The starting design was a 64-residue minibinder that laid two helices against a helical surface of the target, the protein GrpE from the Microgenomates group.

Target sequence: MRSNTKTDDEPEEKVNDEVKEVGEEYKEKYFRALADYQNLEKQTQSWKEEFVQYANLGLVEKLLEVLDDLEKAQEHIKDEGLQLVINKLKNTLRDESVGEVELEGKEYDPKEAEAVSTEAGEEDNIVTRVLQKGYSMKDKIIRPGKVIVSIKS

Starting binder: LIEYFIFLYQLLEELLEVAKRIQKKNNKDEGKKNPPGEKLEKAIIQLEKLMKQLEKFFKEFSRV

Predicted complex (target, then binder):
Amino acid sequence: MRSNTKTDDEPEEKVNDEVKEVGEEYKEKYFRALADYQNLEKQTQSWKEEFVQYANLGLVEKLLEVLDDLEKAQEHIKDEGLQLVINKLKNTLRDESVGEVELEGKEYDPKEAEAVSTEAGEEDNIVTRVLQKGYSMKDKIIRPGKVIVSIKS
Amino acid sequence: LIEYFIFLYQLLEELLEVAKRIQKKNNKDEGKKNPPGEKLEKAIIQLEKLMKQLEKFFKEFSRV
Repeated sequence: MRSNTKTDDEPEEKVNDEVKEVGEEYKEKYFRALADYQNLEKQTQSWKEEFVQYANLGLVEKLLEVLDDLEKAQEHIKDEGLQLVINKLKNTLRDESVGEVELEGKEYDPKEAEAVSTEAGEEDNIVTRVLQKGYSMKDKIIRPGKVIVSIKS
Repeated sequence: LIEYFIFLYQLLEELLEVAKRIQKKNNKDEGKKNPPGEKLEKAIIQLEKLMKQLEKFFKEFSRV
């Protein structure tokens, strides 16, 4: 049997009530969907603002840890496919103004790196090895590197 | 911004896929854990956590 019984029993008012009721259900679903979209858009905008300032820092910090672990594993694995995807991640971070701090061969700067030990060299205070990469975001150090610094022997 | 998160998710998915393939190969060839395998496993775990965080973010969008 079809679901048309709702029109047979009552006069025009029942038919109007049923059409209005269906229209109200459609309106409720529409407005709920619209409200969900608008709320999500507002949340996305708020997330973007926090992403630009400090919320993004937590995500980037975790990505940098993953990057460190992958690069260390890659030193022994030496898989070309893994290296390609690692490079894509680095490029994506660079597009978000996250970049490596140039440390090797430069004069040690305690703002950019932590010197964890020293070794003999031709000049004092030169970064001879980078044990952990430093990273900046929008020209601000978000993670200092860990380096070995020279001492003139 | 949403395009950045979608691109990042796709990149992490590719990275996870490659990492898991290498992990499977490494385990079969050696039959034991070693320092490169431990770093790879740690990275896979962290990647999975990050991808779940992004999936949760996208799930909220899908309710629109």

The binder's first helix set Phe5, Leu8, Leu11, Leu15, Val18 and Ile22 against a hydrophobic strip that included target Leu59, Leu63, Leu82, Val85 and Leu89. Its second helix placed Ala43, Leu47 and Leu50 on target Leu70, Val66 and Leu63, respectively. Salt bridges linked binder Glu14 to target Lys88, and binder Lys39 and Lys42 to target Asp69. All structures and all shifts in binding described here were computed, not measured.

With P36K/K39L, predicted binding came out weaker than for the starting design, which remained the baseline, meaning the best design so far. In the binder's second helix, Lys36 still rested on target His76 as the proline had. Leu39 reached target Ala73 but gave up the salt bridge to Asp69, possibly a poor trade, although the two changes weren't tested separately.

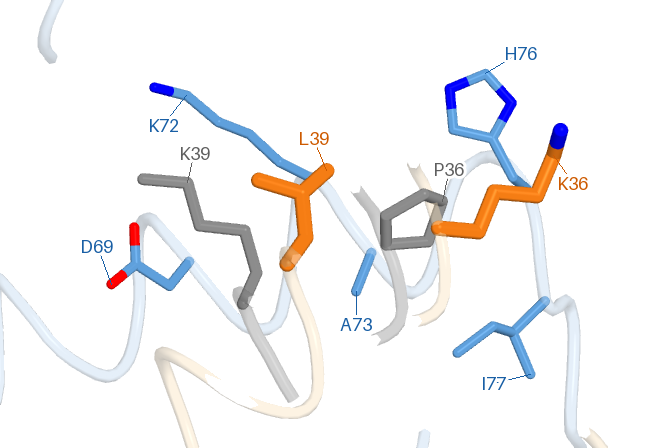
K39L and P36K near target Asp69, Lys72, Ala73 and His76, with old side chains in gray, new ones in orange and target residues in blue. Each close-up shows one of several predicted models, with close polar atoms joined by dashes; some don't hold up in repeat predictions, and the text doesn't count them.

So here was the deal with the E14F/A43S candidate: it was predicted to bind far worse. Binder Glu14 had touched target Val85 and paired with Lys88, while binder Ala43 had sat on target Leu70. No reliable bound arrangement emerged, so I can only infer a cost from removing the charge pair, putting a hydroxyl against a leucine, or both.

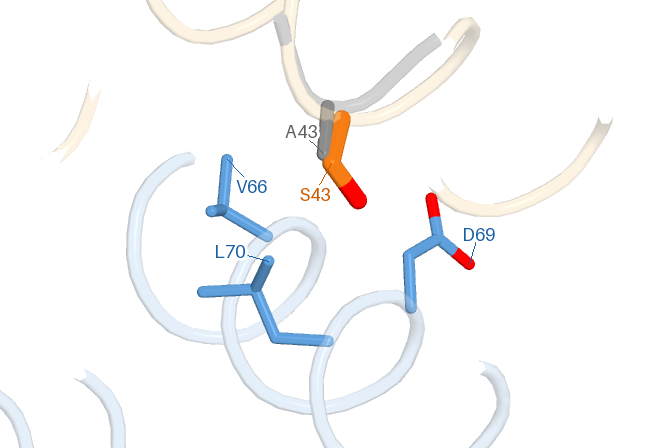
A43S beside target Val66, Asp69 and Leu70.

V18W/A43R sharply weakened predicted binding. Binder Val18 and Ala43 had met target Leu82 and Leu70 with compact, nonpolar side chains. Both replacements were much larger and arginine added a charge, so crowding seemed plausible, but the candidate couldn't be placed with any certainty.

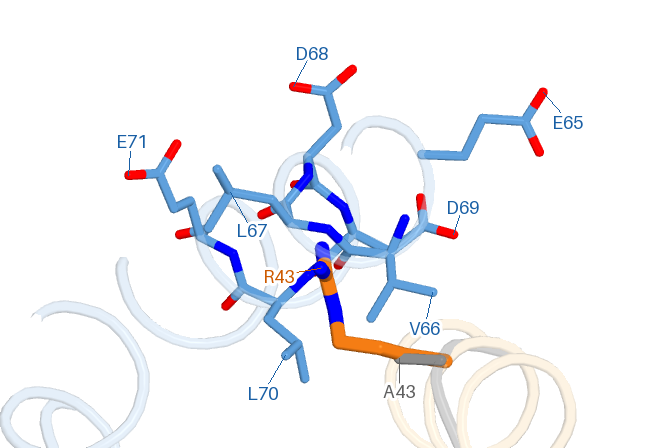
A43R laid onto the earlier design's pose, among target residues Glu65 through Glu71.

Given F7Y, the binder was expected to bind better, and this candidate became the baseline. Tyr7, in the first helix, lay against target Thr92 just as the phenylalanine had, and binder Tyr4 picked up contact with target Asn56. Keeping the ring while adding a hydroxyl may have suited this partly polar spot, though Tyr7 showed no new hydrogen bond.

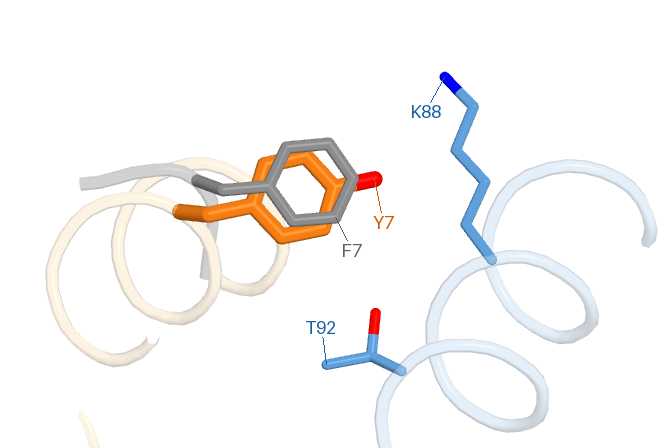
F7Y next to target Lys88 and Thr92.

With L50F, computed binding fell far below the baseline. Leu50, in the binder's second helix, had nestled against target Lys62 and Leu63, whereas the phenylalanine version had no trustworthy placement. Since this was a lone change that stayed hydrophobic, it suggested that the site cared about side-chain shape.

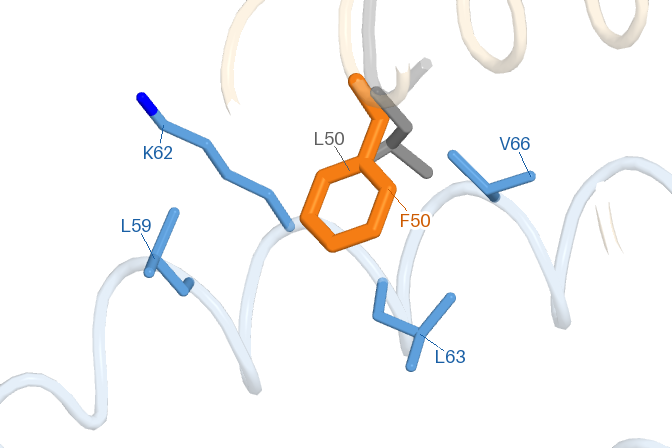
L50F with target Leu59, Lys62, Leu63 and Val66.

As for the L8Y candidate, the prediction was much worse binding. Leu8, in the binder's first helix, had leaned on target Leu63, and the tyrosine's contacts couldn't be established. A larger ring with a polar tip was probably hard to accommodate where one leucine had met another.

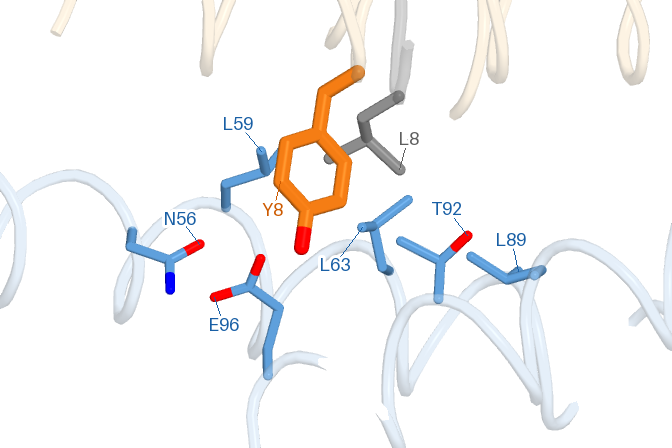
L8Y amid target Leu59, Leu63, Leu89 and Thr92.

P36G had essentially no effect on predicted binding and wasn't kept. Binder Pro36 had rested on target His76, while glycine only grazed target Ala73, His76 and Ile77. Apparently neither the proline's contact nor its backbone stiffness was essential.

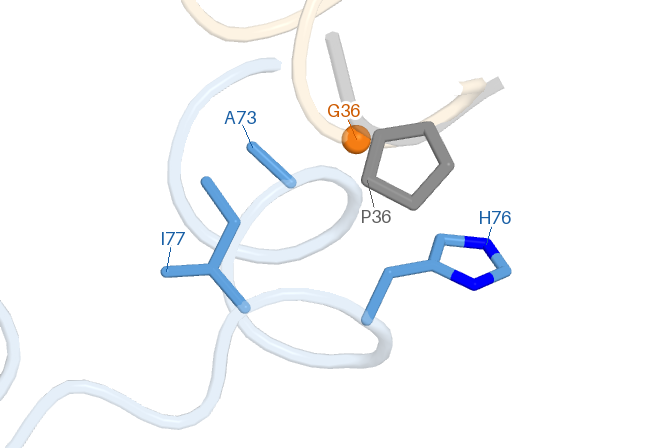
P36G near target Ala73, His76 and Ile77.

Once given E14K/L47Q, the binder was expected to bind far worse. Binder Glu14's salt bridge to target Lys88 was exchanged for potential repulsion, and binder Leu47, which had covered target Val66, became a polar amide. Either could have hurt, and there was no dependable complex to inspect.

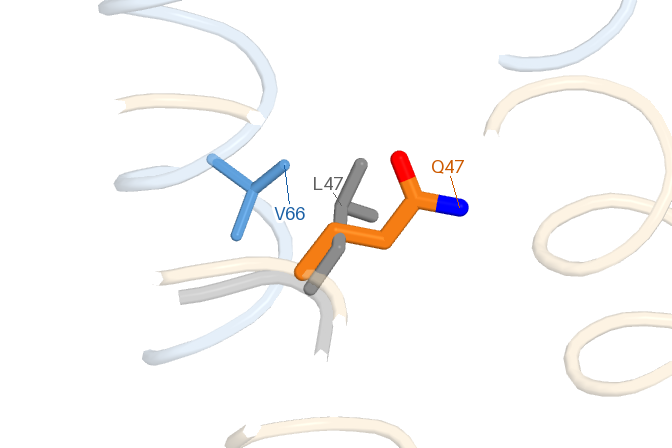
L47Q beside target Val66.

With F5V/L54F, modelled binding came out much weaker than the baseline. Binder Phe5 had spanned target Val52, Asn56 and Leu59, and binder Leu54 had met that same Leu59 from the second helix. Shrinking one and enlarging the other may have spoiled their shared fit, though the new arrangement remained uncertain.

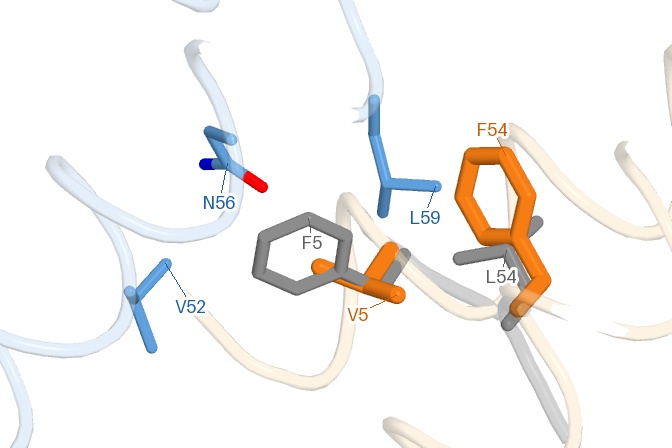
F5V and L54F around target Val52, Asn56 and Leu59.

The story with F5K/F61H was that it bound worse in the prediction. Binder Lys5 kept target Leu59 but lost the ring's contacts with Val52 and Asn56. Binder Phe61 had lain on target Phe51 and Val52, whereas histidine found no lasting partner. Binder Tyr4 also lost its hydrogen bond and packing with target Asn56, and binder Gln46 came off target Val66. Thinner hydrophobic coverage was a reasonable explanation for the pair.

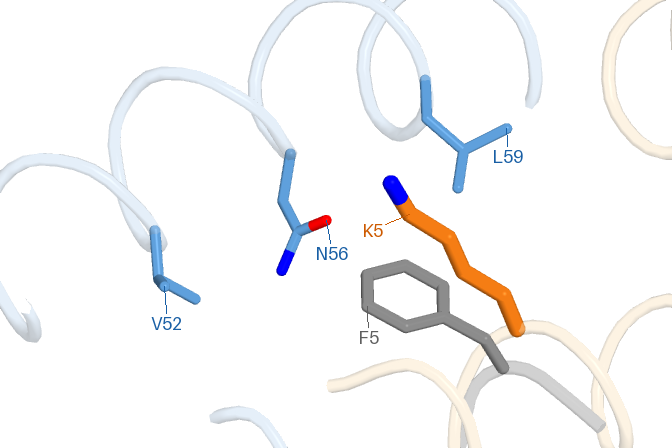
F5K with target Val52, Asn56 and Leu59.

L15M/P35V improved predicted binding, and both changes entered the baseline. In the binder's first helix, Leu15 had touched target Leu70 and Val85, while the flexible methionine touched Val85 and Leu89. Binder position 35 had no consistent contact before or after. Elsewhere, binder Arg21 gained a salt bridge to target Asp79, binder Lys42 lost its bridge to target Asp69, and binder Tyr4 and Leu12 left target Thr92 and Leu63. This looked like a resettling of the interface, which I couldn't credit to either change alone.

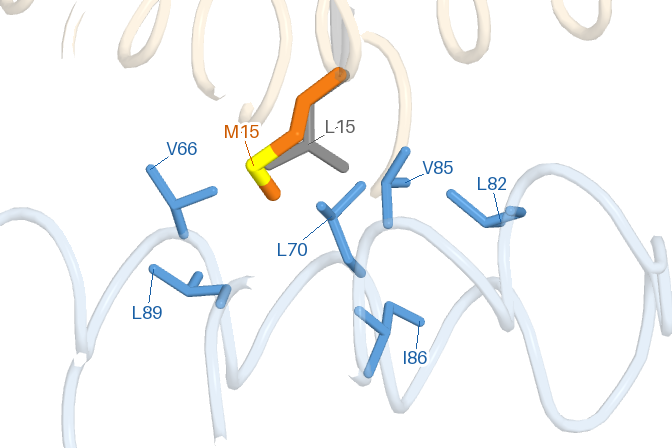
L15M among target Leu70, Leu82, Val85 and Leu89.

A binder given L8M/L50W was predicted to bind much worse. Both binder leucines had converged on target Leu63, with Leu50 also meeting target Lys62. No convincing bound structure resulted. Tryptophan's bulk was a natural suspect after L50F, but the methionine may have contributed.

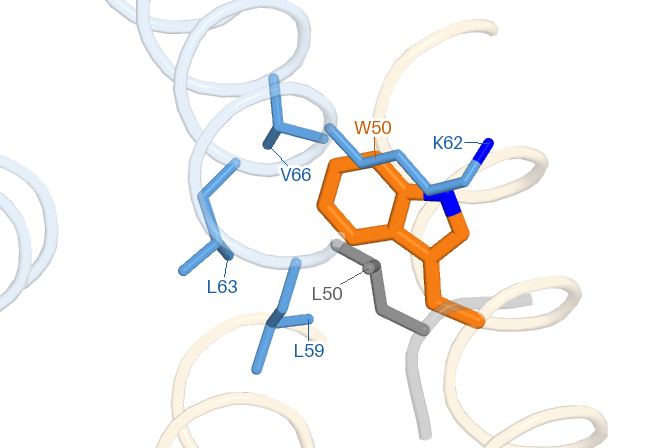
L50W near target Leu59, Lys62, Leu63 and Val66.

With A43K/L50V, computed binding ended up far weaker than the baseline. Lysine put a long, charged chain where binder Ala43 had met target Leu70, and valine shortened the reach toward target Lys62 and Leu63. With the geometry unresolved, overfilling one site and underfilling the other was only my inference.

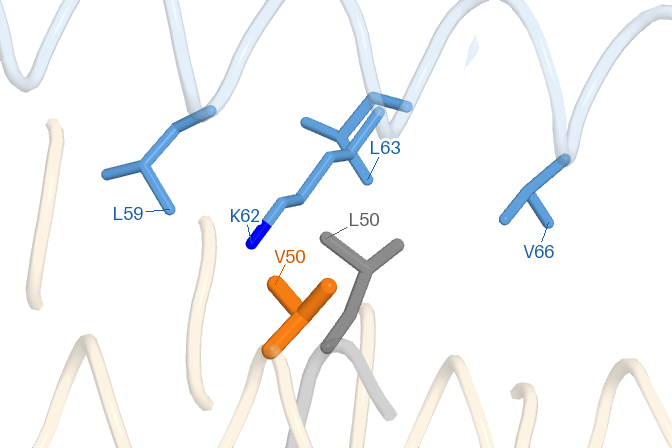
L50V alongside target Leu59, Lys62, Leu63 and Val66.

Here was the deal with Y4E: it was predicted to bind about the same, so the baseline kept its tyrosine. Binder Tyr4 had hydrogen-bonded to target Asn56 and lain against Asn56 and Glu96. The glutamate instead touched target Trp47 and sat near the like-charged Glu96. Binder Phe5 moved from target Val52 and Asn56 to Trp47, binder Leu1 left target Val52, and binder Phe57 gained target Glu50 and Tyr54. The gains may have offset the losses.

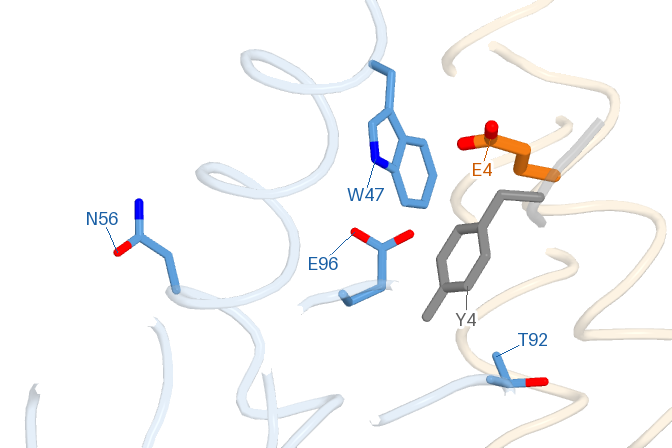
Y4E with target Trp47, Asn56, Thr92 and Glu96.

L1R/F61L strengthened predicted binding and was carried forward. Leu1 and Phe61, near opposite ends of the binder chain, had both touched target Val52. Afterward Arg1 had no regular partner and Leu61 only brushed that valine, so the direct contacts didn't explain the gain. Binder Tyr4 did regain target Thr92, and binder Gln53 met target Lys62, which suggested an indirect effect on seating.

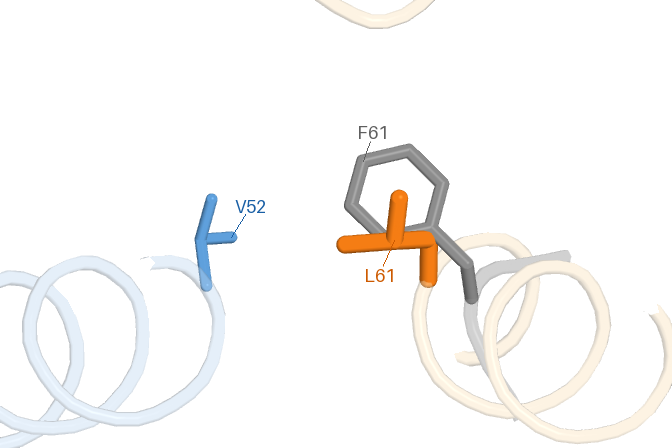
F61L next to target Val52.

Given R1M, the binder was expected to bind no differently, and arginine stayed. Neither side chain held on to the target from this terminal loop position, which probably explained why its charge mattered so little.

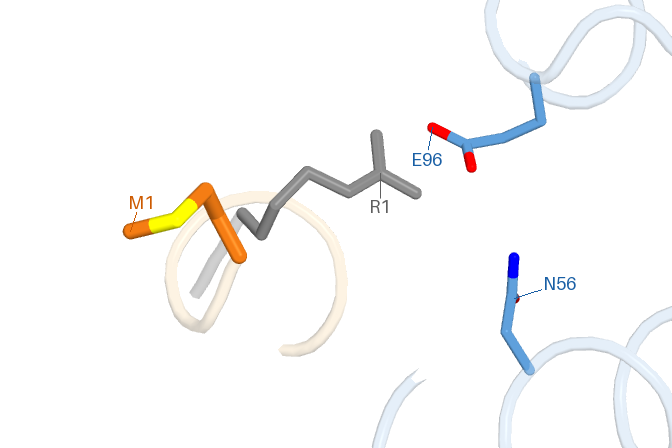
R1M with target Asn56 and Glu96.

With L11F/L50I, predicted binding came out far below the baseline. Binder Phe11 kept the leucine's partners, target Lys88 and Leu89, while binder Ile50 held target Lys62 and Leu63 but lost Leu59. Binder Tyr4 lost target Asn56, hydrogen bond included, and Thr92, although binder Lys25 gained a salt bridge to target Asp79. The bigger ring, or isoleucine's branching close to the backbone, may have disturbed how the helices sat.

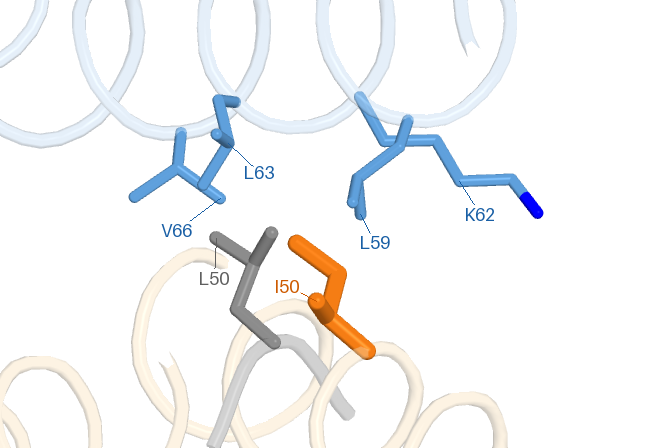
L50I against target Leu59, Lys62, Leu63 and Val66.

For the Y4L/L11F candidate, the computed result was much worse binding. Leucine couldn't supply binder Tyr4's hydrogen bond to target Asn56 or its aromatic surface against target Thr92 and Glu96, and binder Leu11 was again enlarged beside target Lys88 and Leu89. The new contacts couldn't be trusted. Since Y4E had been tolerated and both L11F candidates fared badly, I suspected the phenylalanine, though it was never tested alone.

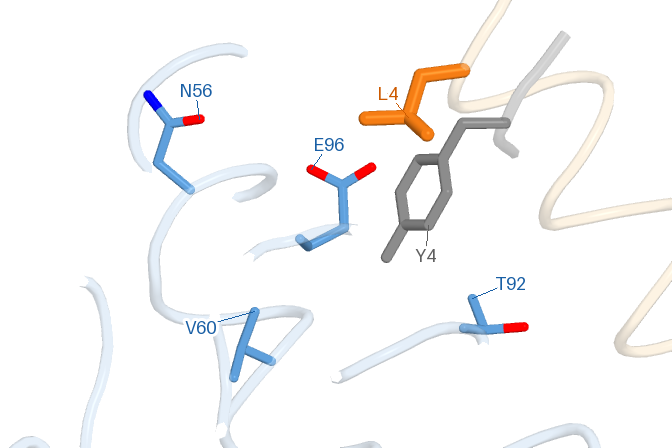
Y4L near target Asn56, Val60, Thr92 and Glu96.

The best design overall carried L1R/F7Y/L15M/P35V/F61L. It was predicted to bind far better than the starting design, and its interface was modelled with confidence.

Final binder: RIEYFIYLYQLLEEMLEVAKRIQKKNNKDEGKKNVPGEKLEKAIIQLEKLMKQLEKFFKELSRV

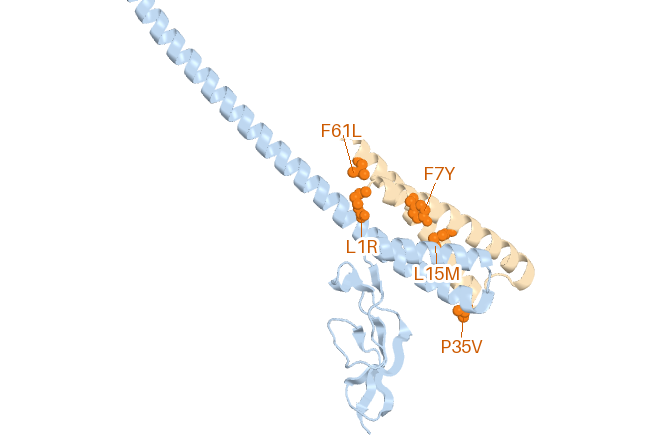
The whole final complex, with the target in pale blue, the binder in pale orange and side chains that differ from the start as orange spheres.

What the predictions favored against this target was a closely fitted, mostly aliphatic core. That meant binder Leu8 and Leu50 on target Leu63, binder Leu11 and Met15 around target Leu89, binder Val18 and Ile22 on target Leu82, and binder Ala43 and Leu47 on target Leu70 and Val66. The clearest things to avoid were aromatic rings at binder positions 8 and 50. Every candidate that replaced Leu50, Ala43 or Leu11 did far worse, although the evidence for the latter two came only from paired changes.

Around that core, the favored binder kept Phe5 over target Val52 and Leu59 and placed Tyr7 on target Thr92, the only improvement traced to a single change. It also matched charges, with binder Glu14 facing target Lys88, binder Lys39 facing target Asp69 and binder Arg21 facing target Asp79. Binder positions 1 and 36 offered some freedom, and position 4 accepted glutamate. Overall, the predictions favored exploring those edges while keeping extra bulk and polar groups out of the hydrophobic middle.